The target was holo-[acyl-carrier-protein] synthase from Burkholderiales.

Target sequence: MMIYPAKPAGIAGIGVDLLRLDRIERVYARYGEKFVHRILGPQEINKFRLRSQRDPQRGIRFLATRFAAKEAFSKAIGLGMHSPMTWSRMQTLNEPGGKPCVQLSEPLASWYAERFGKAHISVTDETDTVAAFVVVEALDLAPKNLTEANL

Starting nanobody, numbered sequentially along the chain: EVQLLESGGGEVQPGGSLRLSCAASGFTFSSNAMSWYRQAPGKQREWVSYISSGGSTKYAESVKGRFTISRDNAKNTLYLQMSSLRAEDTAVYYCAKVVLIVTPYSVPWIAEVWGQGTLVTVKP

Computed backbone of the complex, before any changes:
């Protein structure tokens, strides 16, 4: 059952995803670039290319971390991979200073903005395993989105 | 490849009206949120209005009730109908394709791609 909180305050959803790197390696070996484009958004693809140039295993690890983050996010918002959620519509990027942030594309972005606020993402990996944890907050009563100049 | 081309700017008397247009190409217009921004001489660029892919709208307080944002997805065109214009509305107006950024601290819509701008001058 999917629940969108009607009340303000606090945590509105959480999601966790745990996966093994060898699963991602096998899927990538089988489908190659088709898998990459299905999962990653445009800025993530650029980063994947850079990581892969240095070491193919760094590319695979990047792909796995982003897959886990997208799955965890999809659970936190209560949709899973059902419309308007798709893998490529949610990107995990870094702000200047290295802080992670999420970029959402339409129609997911508008859907999210009407229902949730801030989000927290943590991703960790070990030798053969990746885990992602996402918390989404309820809408902020005093949002500063459009009135604070989007520059 | 993404291009945004504004038009419709010009000189107008106070209280007058103008309609700005923004022709979009190089992306699926109907699937994207869009905004108008403006930059007055000597000032920083400021947000004016926003429209979601589904048609939901928002406005800066300084323009509420005077400006109307709209879109024609069949023509890949964004509009800004401006009425009751004032001297302080004098600025270069920019069309922008916007994306939502979600962080632990804020959830802003930010401009991903800008147009070249069109000048609106309100003369006394």

All structures and binding effects were computed rather than measured, and may be mistaken.

## Mutant 1: A33→R, S53→R

Binder A33 in CDR1 and S53 in CDR2 both rested against target E106, with S53 also hydrogen-bonding to it. The double arginine form was predicted to perform on a par with the starting design, which was retained. Both arginines formed salt bridges with E106, while R33 hydrogen-bonded to target S110 and R53 met target P107. The cost of desolvating and ordering long charged side chains may have offset these gains.

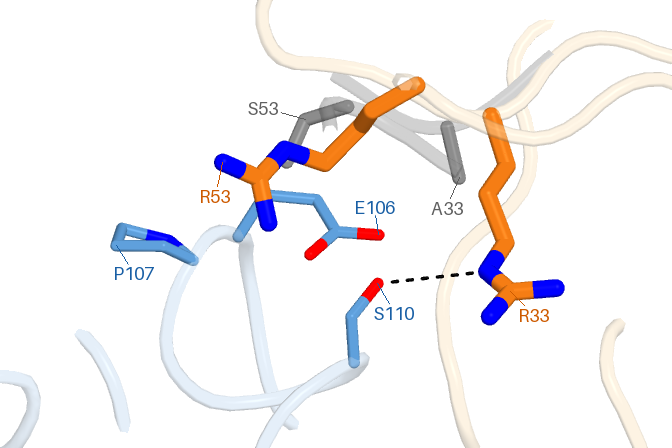
Close-up of S53→R and A33→R, with old side chains gray, new ones orange and target E106, P107 and S110 blue. Only one of the repeated predictions is pictured each time, with dashes for its possible hydrogen bonds; the description keeps to bonds found in a majority of the models.

## Mutant 2: P104→S, W109→P

In the binder's CDR3, P104 lay against target H120, and W109 covered target A109, S110 and L146. Predicted binding under these mutations was severely impaired, and they were dropped. The binder could not be placed reliably. Losing the broad indole surface or relocating a rigid proline could each have disrupted the loop.

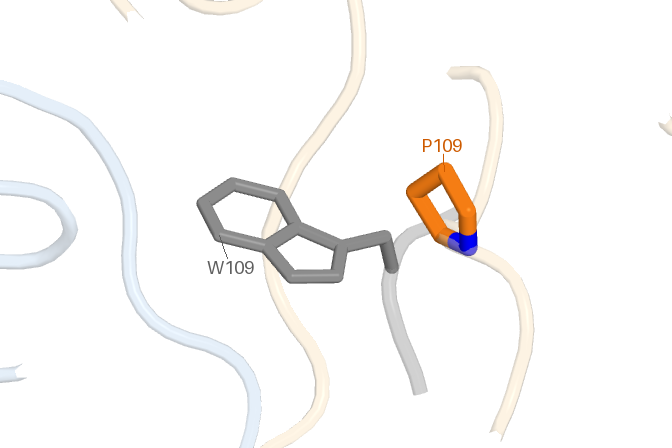
Close-up of W109→P with the old binder laid onto the new pose, and no target residue near enough to draw.

## Mutant 3: V102→F, W109→T

Binder V102 in CDR3 paired its backbone with target V102 and nestled among that residue, L104, Y112, K118 and A119. Binder W109 lay on target A109, S110 and L146. The mutant was predicted to associate far less readily than the starting design and was discarded. No trustworthy pose emerged. Phenylalanine may have crowded the pocket, though removing the tryptophan could also have been responsible.

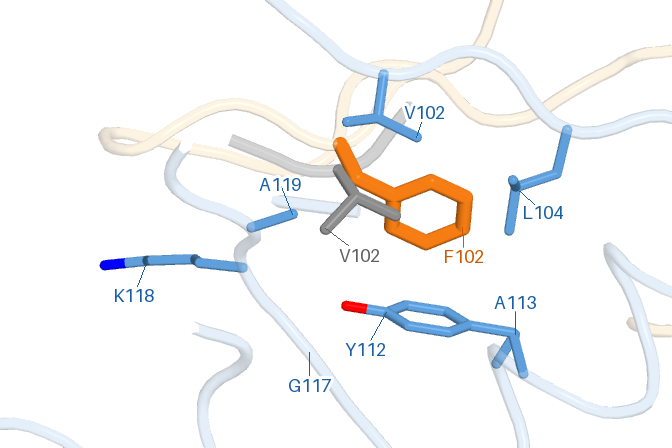
Close-up of binder V102→F among target V102, L104, Y112, A113, K118 and A119.

## Mutant 4: T103→I, P108→H

In CDR3, binder T103 shared a backbone hydrogen bond with target A119, while P108 had no steady partner. Adding both mutations made modelled binding weaker, so neither was kept. I103 touched target C101 and H108 reached target A149, but the A119 bond disappeared, as did the contact of binder framework W47 with target L146. The new packing probably did not repay the lost backbone pairing.

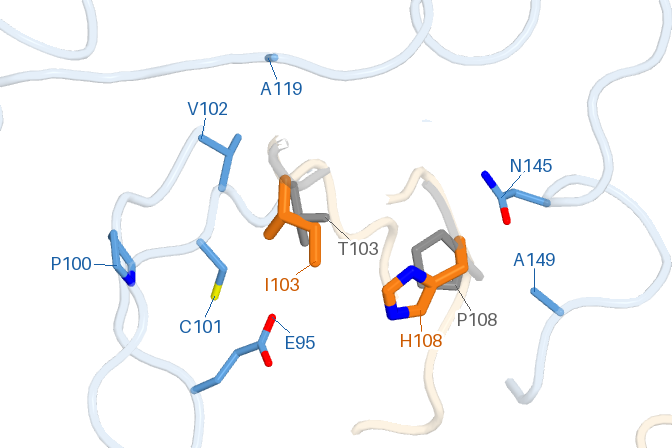
Close-up of T103→I and P108→H near target C101, A119, N145 and A149.

## Mutant 5: P108→S, I110→T

Neither of these binder CDR3 residues touched the target consistently. Compared with the starting design, the mutant showed a gain in predicted affinity and became the best design so far. S108 settled against target E148, and T110 grazed target N150. Meanwhile, binder S53 lost its hydrogen bond to target E106, and binder V102 lost contact with target L104. These exchanges did not clearly explain the gain, although a more flexible, more polar loop may have helped.

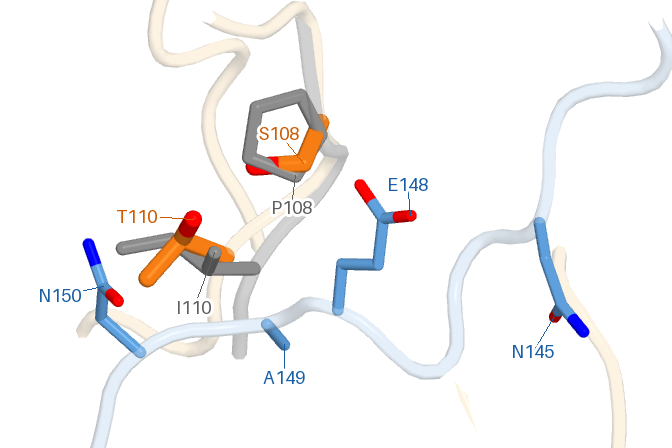
Close-up of I110→T and P108→S with target N145, E148, A149 and N150.

## Mutant 6: N32→H, T103→Q

Binder N32 in CDR1 only brushed target E106, while T103 touched target C101 and paired with the A119 backbone. This form was predicted to perform worse than the best design so far and was set aside. Both new residues kept the old contacts, and binder V102 regained target L104. However, binder S108 left target E148, and binder E112 lost a hydrogen bond to target Q43, suggesting an unfavorable shift in CDR3.

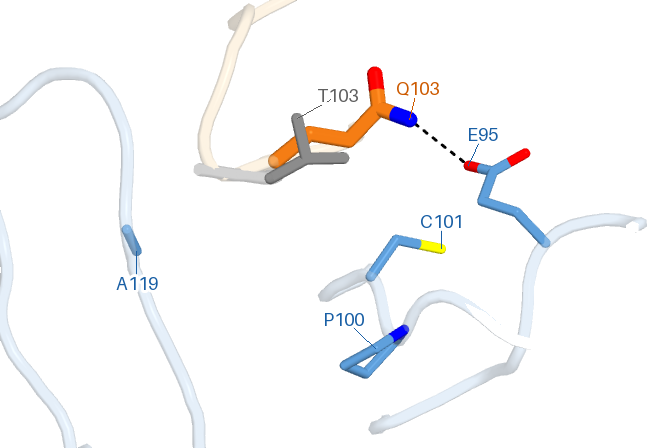
Close-up of T103→Q with target E95, P100, C101 and A119.

## Mutant 7: L100→T

Binder L100 in CDR3 paired its backbone with target L104 and tucked its side chain between L104 and the helix residues A109 and A113. Computed binding under this mutation was greatly impaired, so leucine stayed. The mutant had no dependable pose. Threonine, being shorter and polar, probably could not fill this hydrophobic patch, and here the loss traced to a single mutation.

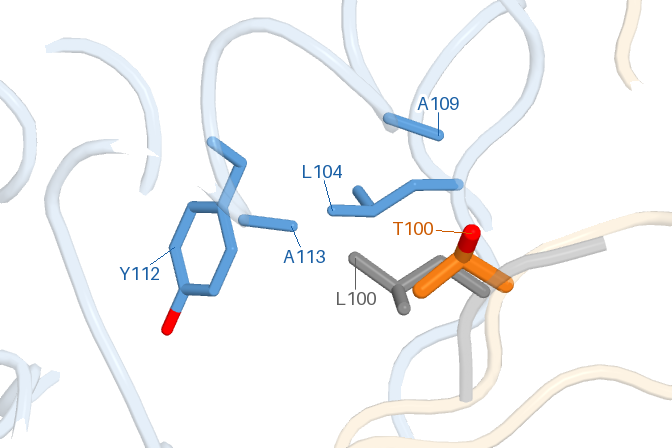
Close-up of L100→T with target L104, A109, Y112 and A113.

## Mutant 8: Y50→F

Binder Y50 in CDR2 hydrogen-bonded to target S110. The phenylalanine mutant was predicted to associate more readily than the best design so far and replaced it. Without the hydroxyl, F50 had no steady target contact, and binder S108 also lost touch with target E148. The contacts did not explain the improvement, but the S110 bond appeared dispensable.

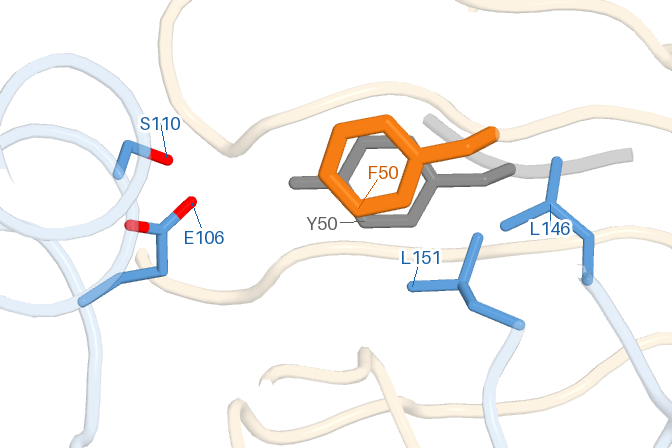
Close-up of Y50→F with target E106, S110, L146 and L151.

## Mutant 9: F50→R, Y105→R

Binder F50 had no regular partner, and Y105 in CDR3 only skimmed target K99 and K118. Adding the arginines was expected to make binding tighter, and both were carried forward. R105 formed a salt bridge with target E95, despite the nearby positive charge of K99. R50 made no steady contact, and binder W47 lost target L146. The salt bridge was a plausible source of the gain, but neither mutation was tested alone.

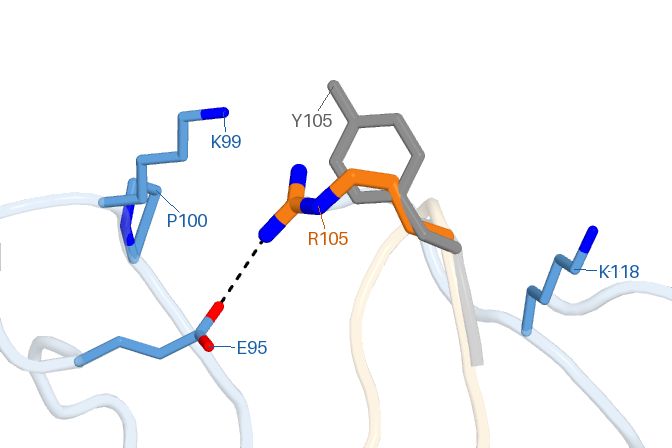
Close-up of Y105→R with target E95, K99, P100 and K118.

## Mutant 10: S31→Y, S53→E

Binder S31 in CDR1 barely reached target E106, whereas S53 now sat against it with backbone and side-chain hydrogen bonds. Relative to the best design so far, the mutant showed a loss of predicted affinity and was rejected. Y31 remained peripheral. E53 kept the packing and backbone bond but lost the side-chain bond, and its negative charge probably repelled E106.

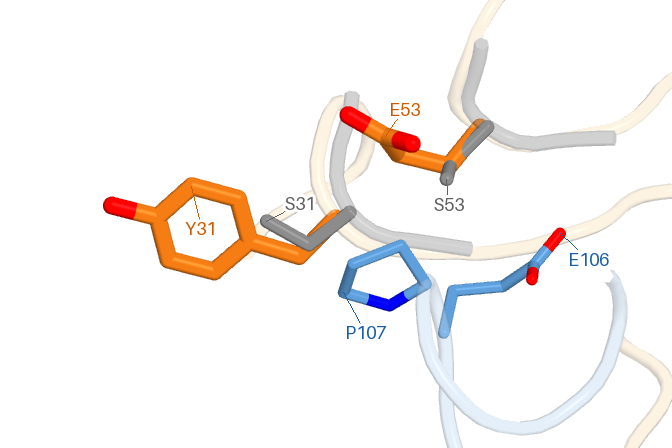
Close-up of S53→E and S31→Y with target E106 and P107.

## Mutant 11: S31→R

Binder S31, at the fringe of target E106, was next changed alone. The arginine form was predicted to perform about as well as the best design so far, which stood. R31 still only grazed E106. Elsewhere, binder V107 gained contact with target L146 and a backbone bond to target T147, which binder S108 also touched. These additions near the target's C-terminus apparently counted for little.

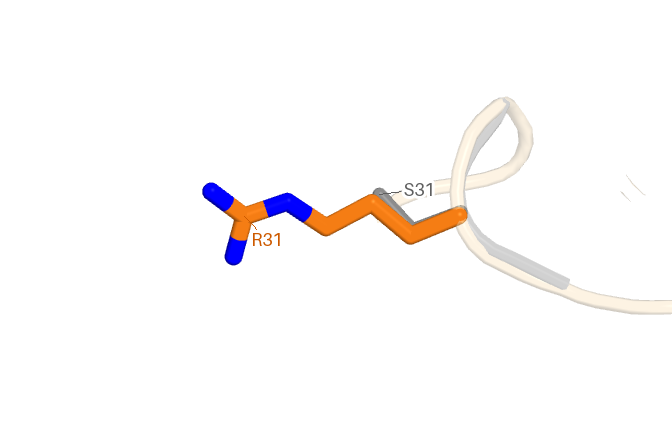
Close-up of S31→R, with no target residue near enough to draw.

## Mutant 12: W109→L, T110→I

Binder W109 now covered the target helix at A109, S110 and A113, and T110 brushed target L151. Modelled binding under the pair was severely impaired, and neither was adopted. L109 instead touched target E148 and bonded through its backbone to T147 and A149, while I110 grazed A149. Binder S53 lost its whole hold on target E106. Leucine probably could not replace the flat indole on the helix, though restoring isoleucine at 110 may have contributed.

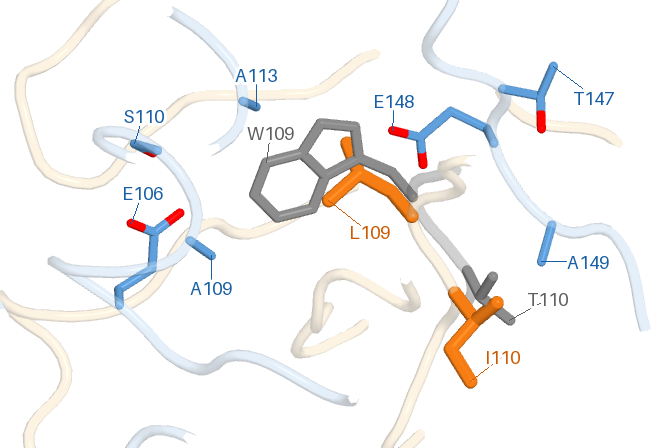
Close-up of W109→L and T110→I with target E106, A109, S110, A113 and T147 to A149.

## Mutant 13: A33→R, P104→Y

Binder A33 rested on target E106, and P104 on target H120. The mutant was predicted to associate far less readily than the best design so far and was dropped. Y104 kept H120, added target K99 and paired with the target A119 backbone. R33 bonded to the backbone of target L151, and binder S53 came away from E106. Because R33 had been tolerated in mutant 1, lost proline rigidity was a reasonable suspect, although the surrounding sequence differed.

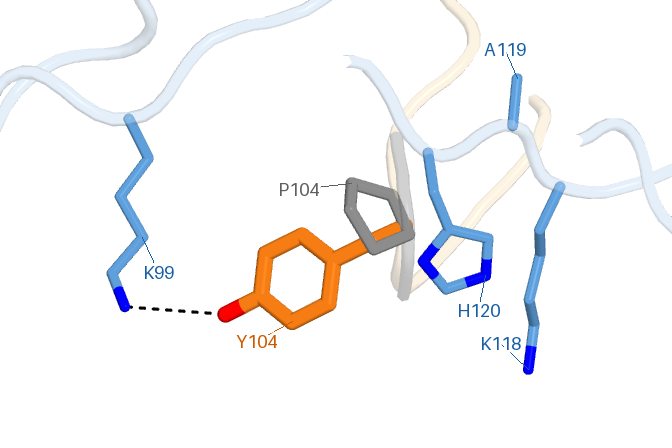
Close-up of P104→Y with target K99, K118, A119 and H120.

## Mutant 14: V102→L

Binder V102 paired with the backbone of target V102 and contacted target Y112, K118 and A119. Introducing leucine made essentially no difference to predicted binding, so valine stayed. L102 preserved the backbone bond and gained packing with target F73, V102 and L104, but gave up K118, while binder T103 lost target C101. Deeper filling of the pocket seemed to trade against contacts at its rim.

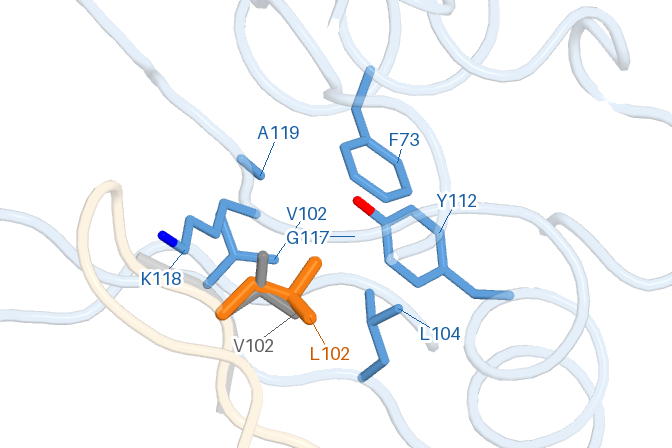
Close-up of binder V102→L with target F73, V102, L104, Y112, K118 and A119.

## Mutant 15: R50→Y, T110→E

Binder R50 had no steady contact, and T110 lightly touched target L151. Against the best design so far, the mutant showed a large loss of computed affinity and was discarded. Y50 recovered its hydrogen bond to target S110, while E110 found no lasting partner. Hydrogen bonds from binder S53 to target E106 and from binder E112 to target Q103 were lost. Tyrosine had already trailed phenylalanine at 50, and a new negative charge near binder E112 may also have disturbed CDR3.

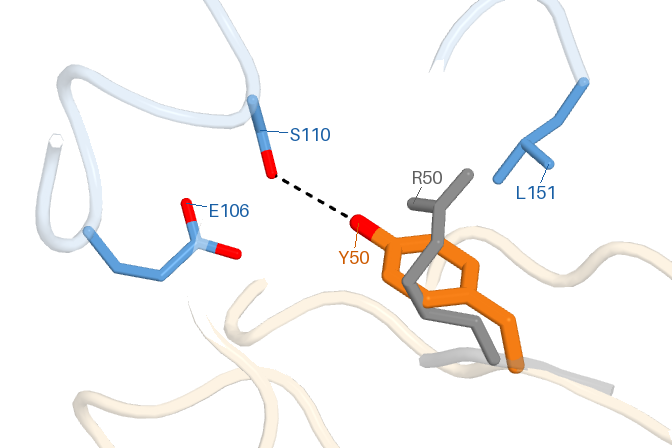
Close-up of R50→Y with target E106, S110 and L151.

## Mutant 16: S52→G, V107→A

Binder S52 in CDR2 skimmed target E106 and S110, and V107 in CDR3 lay against target G117 and K118. This form was predicted to perform on a par with the best design so far and was not adopted. G52 kept the faint contacts, A107 retained only G117, and binder E112 lost its hydrogen bonds to target Q43 and Q103. The lost interactions were presumably minor or compensated.

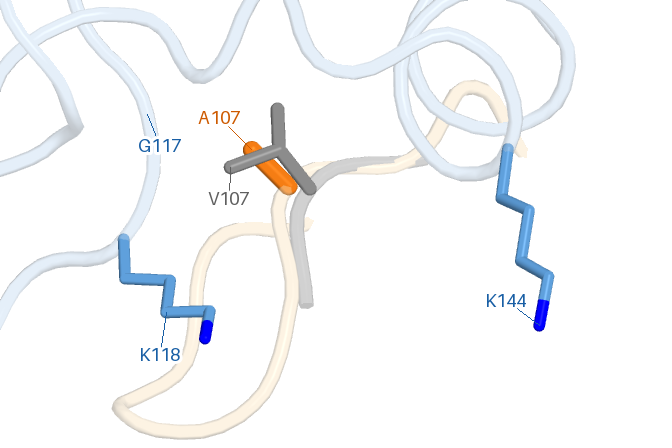
Close-up of V107→A with target G117, K118 and K144.

## Final design

Mutant 9 was the best overall, carrying Y50→R, Y105→R, P108→S and I110→T. Its predicted binding was far better than that of the starting design, and its interface was modelled with confidence.

Final sequence: EVQLLESGGGEVQPGGSLRLSCAASGFTFSSNAMSWYRQAPGKQREWVSRISSGGSTKYAESVKGRFTISRDNAKNTLYLQMSSLRAEDTAVYYCAKVVLIVTPRSVSWTAEVWGQGTLVTVKP

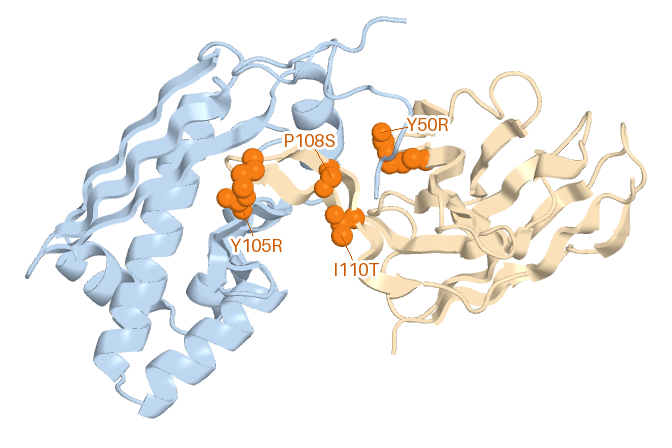
The whole final complex, with the target pale blue, the binder pale orange and side chains that differ from the start as orange spheres.

## What the predictions favored

The predictions favored an interface carried by CDR3, with the backbones of binder L100, V102 and T103 bonded to target L104, V102 and A119, respectively. Hydrophobic leucine at 100 was the clearest side-chain preference, while position 102 accepted valine or leucine. Binder P104 on target H120 and binder W109 on the target helix also looked worth preserving: every mutant replacing either fared far worse, though each carried a second mutation.

Around this core, the predictions favored serine at binder 53 against target E106, with arginine tolerated alongside R33. They also favored R105 facing target E95, introduced together with R50, and the small polar pair S108 and T110. They argued against threonine at 100 and tyrosine at 50. On the less certain evidence of paired mutations, they also discouraged glutamate at 53 or 110, phenylalanine at 102, and isoleucine or glutamine at 103.